# Reading an Interface: A Minibinder Against a Coil Containing Protein

The target is a coil containing protein from Nephilidae, possibly one domain of it.

Target sequence: MSTTEKPYILKRKQTTLRAAITKLSTKLNDPNSTQADIEFNTERLQIKLNELNLADDEIHDLLNDQEYSEDIIECEKYSENAHLQLFNSKLES

Starting binder, a 93-residue minibinder: EPRRRRRVIFVVERDKGSGLLYLYTYIRDSNGTFQLAQQNTFKTEEEAKEFIRAFLASDDDDDFFKLDIVAFVADDNYVYYYDADGRFLRLRQ

Computed backbone of the complex, before any changes:
């Protein structure tokens, strides 16, 4: 398989995972969520975050220094927001 | 019983100071008031559109709490409208 297509595929995967994490965080911020909803979506958020961390690591190996410096800021935002959401969701349970 | 769909609004605004696009995701609470749930940033309109499409397509196997999506994108004071399927509707000045 062409190695020139791999950076594009990984970037799309990263975007998809970032969107999924944002959607799950949105669901967890819904004040009408039941306890079962919170537990279910917290578990799913953890799974998506683990997948995103792997994708970020793979992308890191393919980016030049400038591209990585710009991307790491967004990577840290998503990671920090997801971890805070997971922490808050566990406290509310 | 049919799932209650939560209405989601996307607002994209360009910050004139930084040049970054800010995506604000609002959900409608039980009182009918839209609450800011998430904030994301993007360098380009295309990145924001791709993210919104990924958000809307995300988690098709999770229909317990399905978001009812109404989206619009603002760029240089223009407002873009997207339907619940992520289809671009129109640009308005």
């Amino acid at each position: 398989m062409s190695t020139t297509e791999k950076p594009y595929i990984l970037k799309r995967k990263q975007t998809t995972l970032r969107a999924a994490i944002t959607k799950l965080s949105t669901k967890l911020n819904d004040p009408n969520s039941t306890q079962a909803d919170i537990e279910f979506n917290t578990e799913r958020l953890q799974i998506k975050l683990n997948e995103l961390n792997l994708a970020d690591d793979e992308i890191h190996d393919l980016l030049n220094d400038q591209e990585y410096s710009e991307d790491i800021i967004e990577c840290e935002k998503y990671s920090e927001n997801a971890h805070l959401q997971l922490f808050n969701s566990k406290l509310e349970s | 019983e049919p799932r209650r769909r939560r209405r989601v609004i996307f607002v994209v605004e360009r910050d004139k100071g930084s040049g970054l696009l800010y995506l604000y995701t609002y959900i409608r609470d039980s009182n009918g008031t839209f609450q800011l749930a998430q904030q994301n940033t993007f360098k380009t309109e295309e990145e924001a559109k791709e993210f919104i499409r990924a958000f809307l397509a995300s988690d098709d196997d999770d229909d317990f709490f399905k978001l009812d999506i109404v989206a619009f994108v603002a760029d240089d004071n223009y407002v873009y409208y997207y339907d619940a399927d992520g289809r671009f509707l129109r640009l308005r000045q």

Every structure and every outcome here is computed, not measured: a model scores predicted interfaces, and whether any design really binds is unknown.

## The acidic loop and the third strand

Q: The first step makes two mutations in the starting binder: Asp62Tyr, in the acidic loop after the helix, and Leu67Trp, on strand 4. How does the pair fare?

A: It underperforms the starting design in silico, so the start remains the running best. Asp62 forms a salt bridge with target Lys27, and Tyr62 makes no steady contact. Trp67 does pack on Lys27, which Leu67 does not touch. A likely reading is that packing on a lysine doesn't repay the lost charge pairing, though the two mutations are not separated.

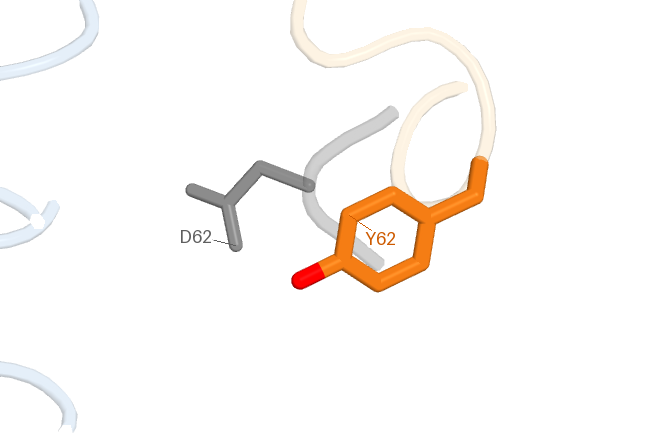
Close-up of Asp62Tyr, old side chain gray and new one orange, with the old binder laid onto the new pose; target residues would be blue, but none is close enough to be drawn. Dashes in these pictures mark polar contacts in a single prediction; the text counts only contacts that most of the models share.

Q: Asn40 sits on strand 3. What happens with Asn40Tyr alone?

A: The mutation ranks far lower than the running best and is not kept. Asn40 hydrogen-bonds to target Tyr78. With Tyr40 the model settles on no trustworthy placement, so there are no new contacts to interpret. Tyrosine is much bulkier than asparagine, and the site may not have room for it.

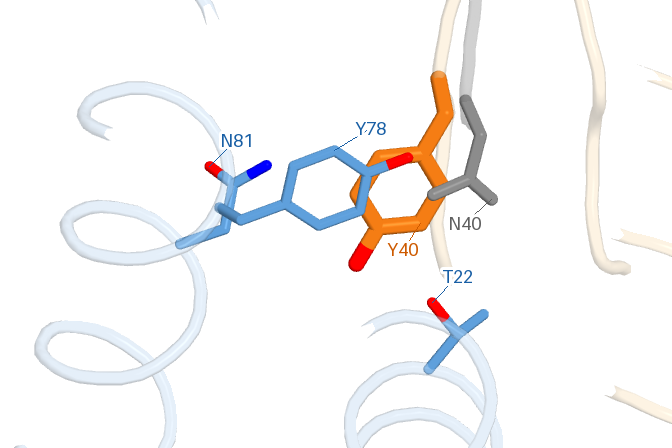
Close-up of Asn40Tyr, with target residues Thr22, Tyr78 and Asn81 drawn.

Q: Next come Ser58Glu and Asp62Glu, both in the loop after the helix. Does the extra acid, plus a longer one, help?

A: No: the pair is computed to be unfavorable, and the starting design stays in place. Glu58 keeps the packing on target Ala20 and the backbone hydrogen bond to Lys23, and adds a salt bridge with Lys48. Glu62, however, loses the Lys27 salt bridge that Asp62 makes. Neighboring Asp60 and Asp61 pick up salt bridges with Arg44 and Lys27, while Asp59 loses its own with Arg44 and Thr41 loses a hydrogen bond to Glu74. The count of charge pairs doesn't explain the drop; perhaps the loop's arrangement matters as much as its charge.

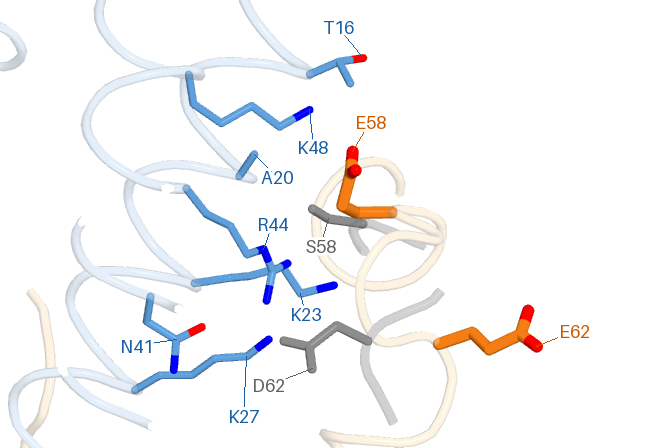
Close-up of Ser58Glu and Asp62Glu, with target residues including Ala20, Lys23, Lys27, Arg44 and Lys48 drawn.

## The third strand, the loops and the helix

Q: Thr41Glu on strand 3 is paired with Phe64Tyr, in the loop just before strand 4. What does the model make of them?

A: The pair comes out ahead in the prediction and becomes the running best, so Glu41 and Tyr64 are carried forward. Thr41 hydrogen-bonds to target Glu74; Glu41 instead forms a salt bridge with Lys77. Phe64 has no steady contact, whereas Tyr64 packs on Lys27 and hydrogen-bonds to Asp30 and Ser33. Arg6 also gains packing on Asp30 and Asn32, though Asp59 and Asp62 lose their salt bridges. Tyrosine's hydroxyl adds polarity that phenylalanine lacks, which plausibly helps, but the credit can't be divided between the two.

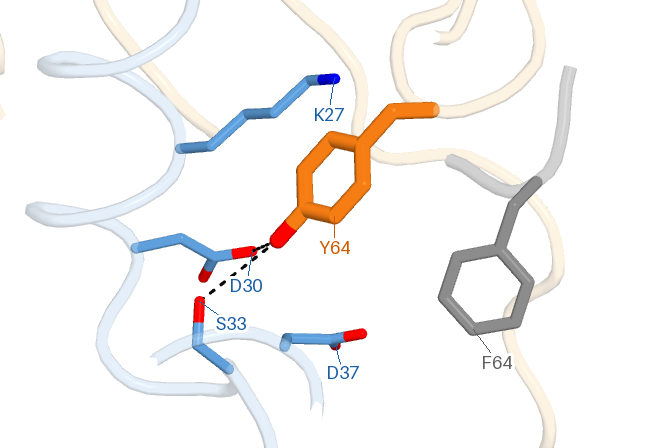
Close-up of Phe64Tyr, with the old binder laid onto the new pose and target residues Lys27, Asp30, Ser33 and Asp37 drawn.

Q: Asp60Val and Asp61Trp swap two loop acids for hydrophobic side chains. Is that a good trade?

A: The prediction places it behind the running best, which is unchanged. Asp60 pairs with target Arg44, and Asp61 with Lys27. Val60 packs on Ala20, Lys23 and Leu24, and its backbone hydrogen-bonds to Arg44; Trp61 packs on Lys23, Thr26 and Lys27. So contacts are plentiful, but both salt bridges are gone. Beside so many basic residues, the lost negative charge is the likeliest cost.

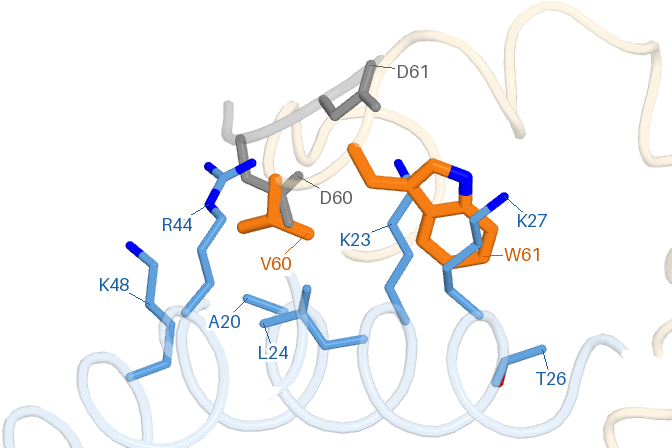
Close-up of Asp60Val and Asp61Trp, with target residues including Ala20, Lys23, Lys27 and Arg44 drawn.

Q: Two mutations enlarge hydrophobic positions: Phe42Trp on strand 3 and Leu56Tyr on the helix. Do they gain anything?

A: They are expected to reduce affinity sharply, and neither is kept. Phe42 only grazes target Tyr78 and Leu56 only grazes Lys23; the replacements touch nothing steadily. The larger change is elsewhere: Arg6 loses its salt bridge with Asp30 and its packing on Asp30 and Asn32. The bulkier side chains may shift the binder, but the step can't show which one matters.

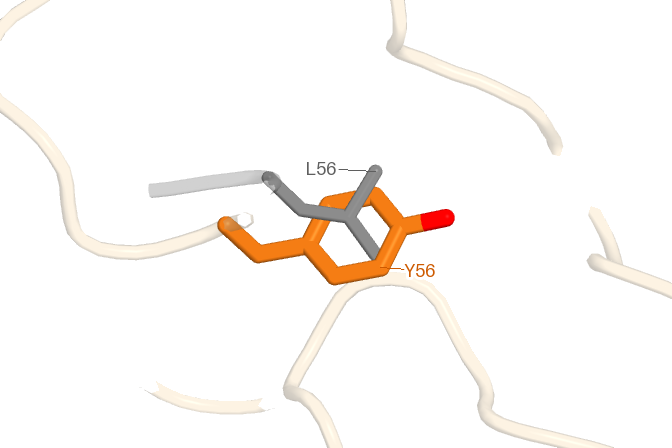
Close-up of Leu56Tyr; no target residue is close enough to be drawn.

Q: Asp60Gln, in the loop, is joined by Phe65Gln, on strand 4. What is the effect of two uncharged polar side chains?

A: This pair ranks far lower, leaving the running best as it was. Asp60 gives up its salt bridge with target Arg44, and Phe65 gives up packing on Lys23, Thr26 and Lys27. Neither glutamine makes a steady contact. Losing a charge and an aromatic ring together fits the large drop, without saying which loss weighs more.

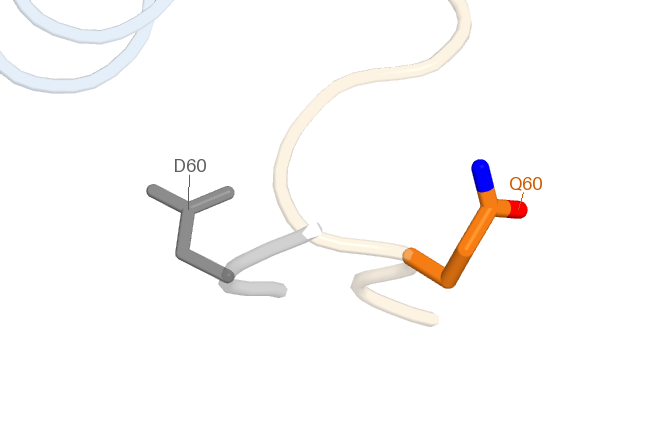
Close-up of Asp60Gln, with the old binder laid onto the new pose; no target residue is close enough to be drawn.

## Position 64, the third strand and the helix

Q: Tyr64Glu tests the loop tyrosine by itself. How much changes?

A: Hardly anything: the variant scores level with the running best, and Tyr64 stays. Yet Tyr64 packs on target Lys27 and hydrogen-bonds to Asp30 and Ser33, while Glu64 makes no steady contact, and Arg6 loses its packing on Asn32. The contacts alone would suggest a loss, so they don't explain the tie.

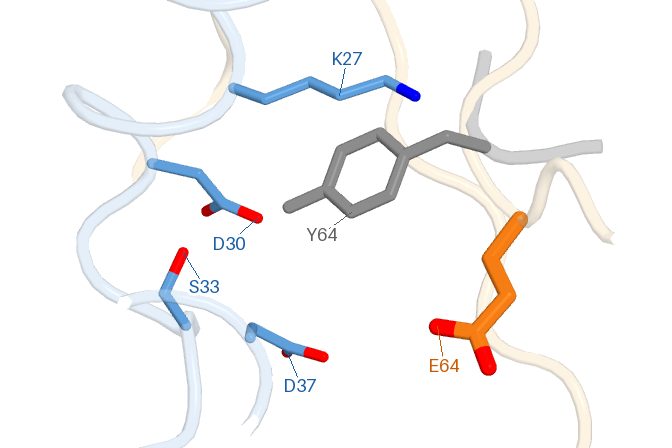
Close-up of Tyr64Glu, with target residues Lys27, Asp30, Ser33 and Asp37 drawn.

Q: Gln38Thr shortens a polar side chain on strand 3. Is anything lost?

A: On balance, no. The mutation outperforms the running best in silico and replaces it, carrying Thr38 forward. Gln38 and Thr38 both pack on target Thr22, Ser25 and Thr26. Gln38 hydrogen-bonds to Asn81, Thr38 to Thr26, and Phe55 now packs on Thr26 as well. A compact side chain that is still polar seems to suit this patch of small, polar residues.

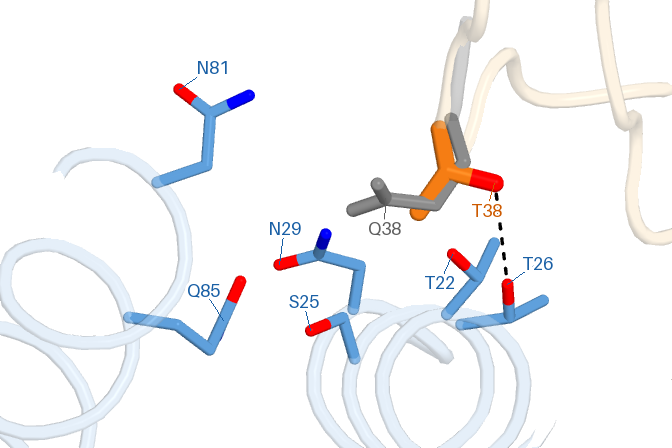
Close-up of Gln38Thr, with target residues including Thr22, Ser25, Thr26 and Asn81 drawn.

Q: Glu41Phe on strand 3 and Phe55Thr on the helix put an aromatic ring in one place and remove one from another. What is the result?

A: It falls far behind in the prediction, and neither mutation is kept. Glu41 has a salt bridge with target Lys77; Phe41 only packs on Glu74 and Lys77. Phe55 packs on Thr22, Lys23 and Thr26, with a backbone hydrogen bond to Lys23, and Thr55 keeps just the packing on Lys23. Arg6 also lets go of Asp30. Lost charge pairing and lost aromatic surface both fit the result, but can't be weighed separately.

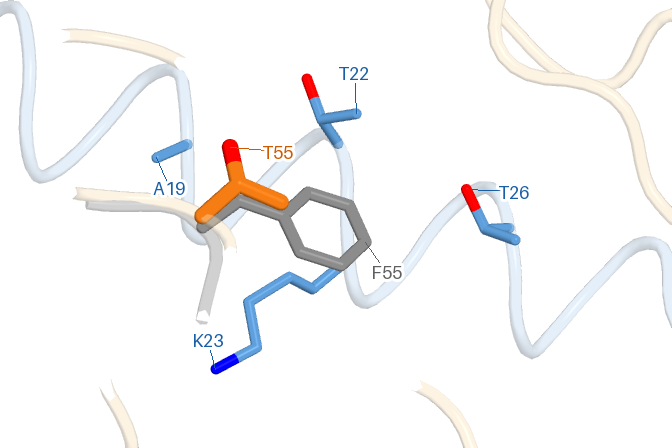
Close-up of Phe55Thr, with target residues Ala19, Thr22, Lys23 and Thr26 drawn.

## The first strand and the loops

Q: Val8Ile is on strand 1 and Arg87Asn in a loop near the end of the chain. Can this pair matter?

A: The model says so: it is computed to be favorable and becomes the running best, with Ile8 and Asn87 carried forward. None of the four side chains, old or new, steadily touches the target. Phe55 even loses packing on Thr26, and Ser58 loses packing on Lys23. The contacts leave the gain unexplained.

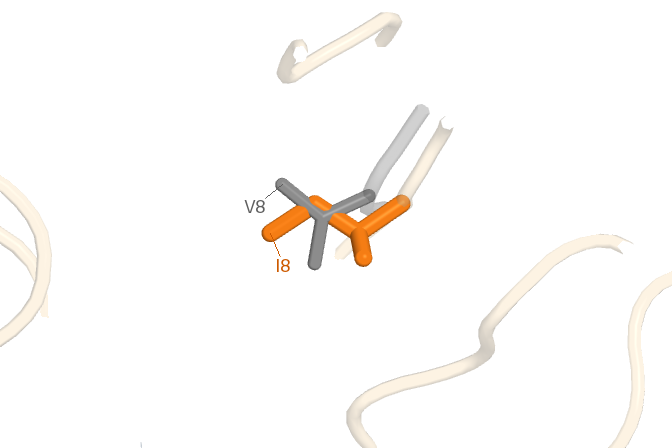
Close-up of Val8Ile; no target residue is close enough to be drawn.

Q: Gly17Glu adds a charge to a loop between the first two strands. Does it register?

A: It makes no real difference, and Gly17 remains. Neither residue has a steady target contact, which is consistent with a neutral outcome.

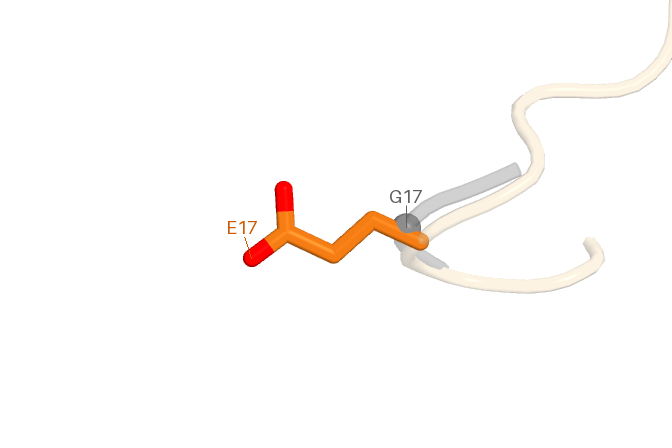
Close-up of Gly17Glu; no target residue is close enough to be drawn.

Q: Asp59Gln removes one charge from the acidic loop. How does that compare with the running best?

A: It ranks far lower and is set aside. Asp59 has only a marginal contact with target Arg44, and with Gln59 the predicted pose is too uncertain to read. The contacts therefore don't account for so large a drop, though losing negative charge near a basic surface is a plausible part of it.

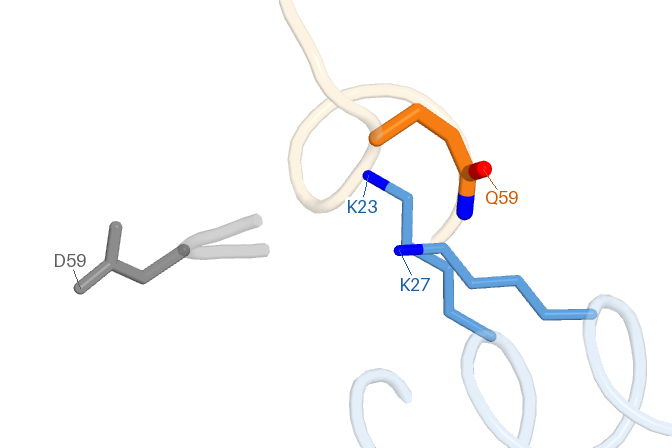
Close-up of Asp59Gln, with the variant laid onto the earlier design's pose and target residues Lys23 and Lys27 drawn.

## Strands, helix and position 64

Q: Asn40Gln, on strand 3, comes with Glu50Leu, at the start of the helix. Does the pair improve matters?

A: It is expected to reduce affinity, so the running best stands. Gln40 keeps the hydrogen bonds to target Thr22 and Tyr78 and adds packing on both. Leu50 loses the packing on Thr15 that Glu50 provides. That loss may count, but the longer Gln40 can't be cleared of blame.

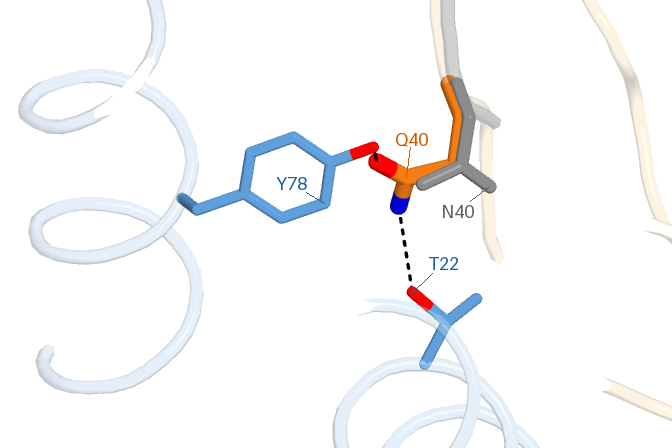
Close-up of Asn40Gln, with target residues Thr22 and Tyr78 drawn.

Q: Thr25Ile makes a strand 2 residue fully hydrophobic. What follows?

A: The variant ties with the running best, and Thr25 is retained. Thr25 brushes target Thr26; Ile25 brushes Thr22 and Thr26. With contact so marginal either way, little change is unsurprising.

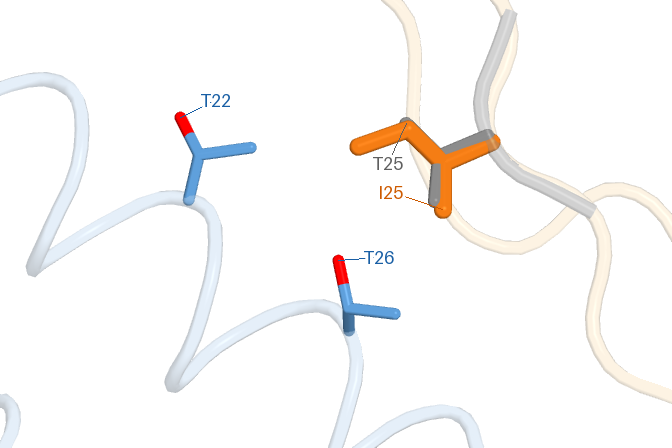
Close-up of Thr25Ile, with target residues Thr22 and Thr26 drawn.

Q: Phe65Tyr keeps the ring on strand 4 and adds a hydroxyl. Is the ring enough?

A: Apparently not, since the mutation comes out behind and Phe65 is kept. Phe65 packs on target Lys23, Thr26 and Lys27, but Tyr65 only on Lys27. The added polar group may fit poorly where the plain ring packs.

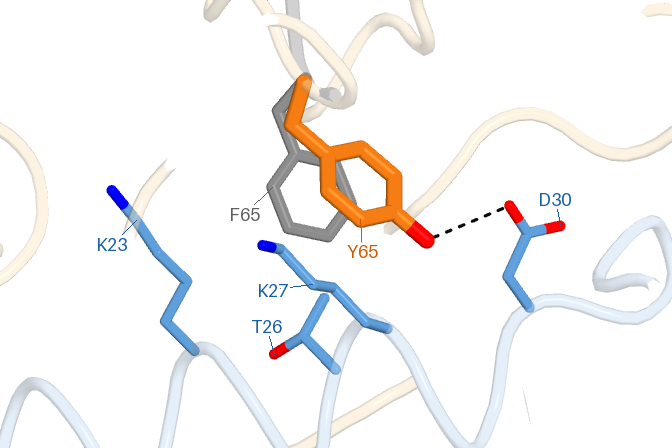
Close-up of Phe65Tyr, with target residues Lys23, Thr26, Lys27 and Asp30 drawn.

Q: Position 64 returns with Tyr64Asp. Does this shorter acid behave like glutamate?

A: No, it underperforms the running best, whereas glutamate tied with an earlier one. Asp64 loses the packing on target Lys27 and the hydrogen bonds to Asp30 and Ser33. Arg6 gains a salt bridge with Asp37 and packing on Lys27, and Asp29 packs on Pro31, without rescuing the score. Both acids lose Tyr64's contacts, so contacts don't explain why they differ.

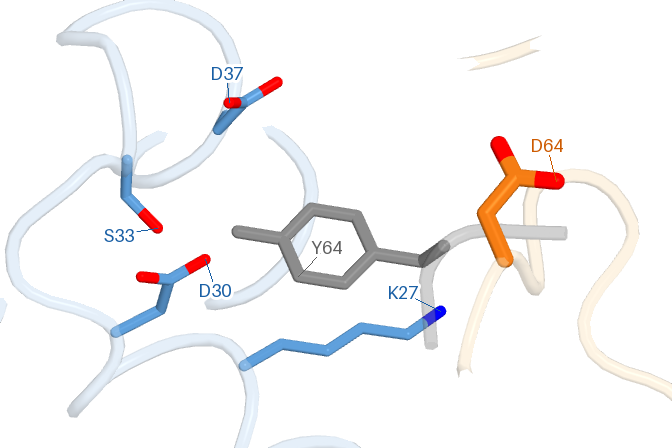
Close-up of Tyr64Asp, with target residues Lys27, Asp30, Ser33 and Asp37 drawn.

Q: Asn40Gln reappears, now with Phe51Leu on the helix. What does the model predict?

A: The pair is computed to be unfavorable and is not adopted. Gln40 keeps the hydrogen bond to target Thr22 but loses the one to Tyr78, while packing on both. Leu51 still packs on Arg18 and Ala19 but no longer on Thr22, and Thr38 loses its contacts with Thr22 and Thr26. Leucine's lack of an aromatic ring may contribute, but the effects remain entangled.

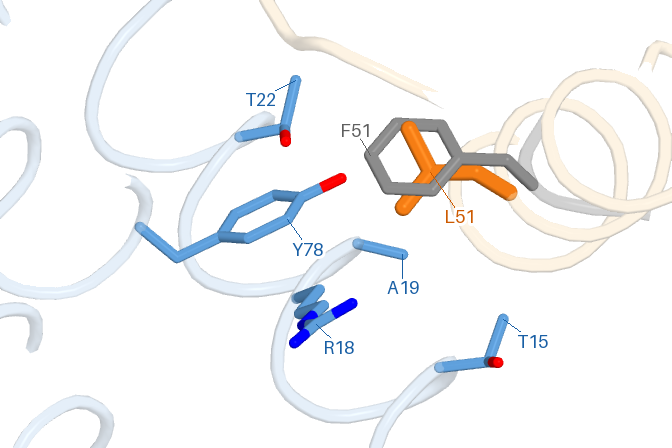
Close-up of Phe51Leu, with target residues Thr15, Arg18, Ala19, Thr22 and Tyr78 drawn.

## What this target wants from a binder

The overall best is the design carrying Val8Ile, Gln38Thr, Thr41Glu, Phe64Tyr and Arg87Asn, and it ranks far above the start in the prediction.

Final binder: EPRRRRRIIFVVERDKGSGLLYLYTYIRDSNGTFQLATQNEFKTEEEAKEFIRAFLASDDDDDYFKLDIVAFVADDNYVYYYDADGNFLRLRQ

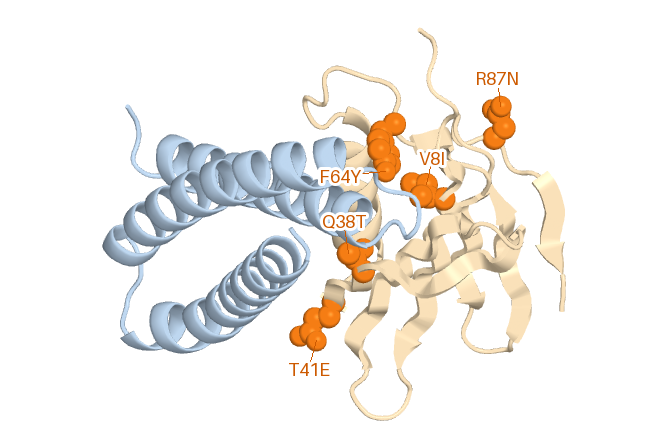
The whole final complex, target pale blue and binder pale orange, with the side chains that differ from the start as orange spheres.

The predictions favor aromatic rings facing the target's helical surface. Phe65 has the clearest case, since even tyrosine ranks lower there; Phe51 and Phe55 also pack on the target, but their replacements were tested only alongside other mutations. Strand 3 favors modest polar side chains: Thr38 over glutamine, and Asn40 over tyrosine, with glutamine at 40 doubtful. Glu41 pairs with target Lys77, though its value was never isolated.

The loop after the helix favors acids facing target Lys27 and Arg44. Asp59 is supported by a mutation of its own, while Asp60 is supported only by pairs. More acid is not automatically better, as the paired glutamates at 58 and 62 show. Arg6 pairs with target Asp30 and was never mutated. Tyr64 makes good contacts, yet glutamate ties with it and aspartate falls behind, so that preference is soft.

What to avoid, on these predictions, is trading loop acids for hydrophobic or neutral side chains, replacing Phe65, or forcing bulk into position 40. The gain from Ile8 and Asn87 is a reminder that contacts don't explain everything.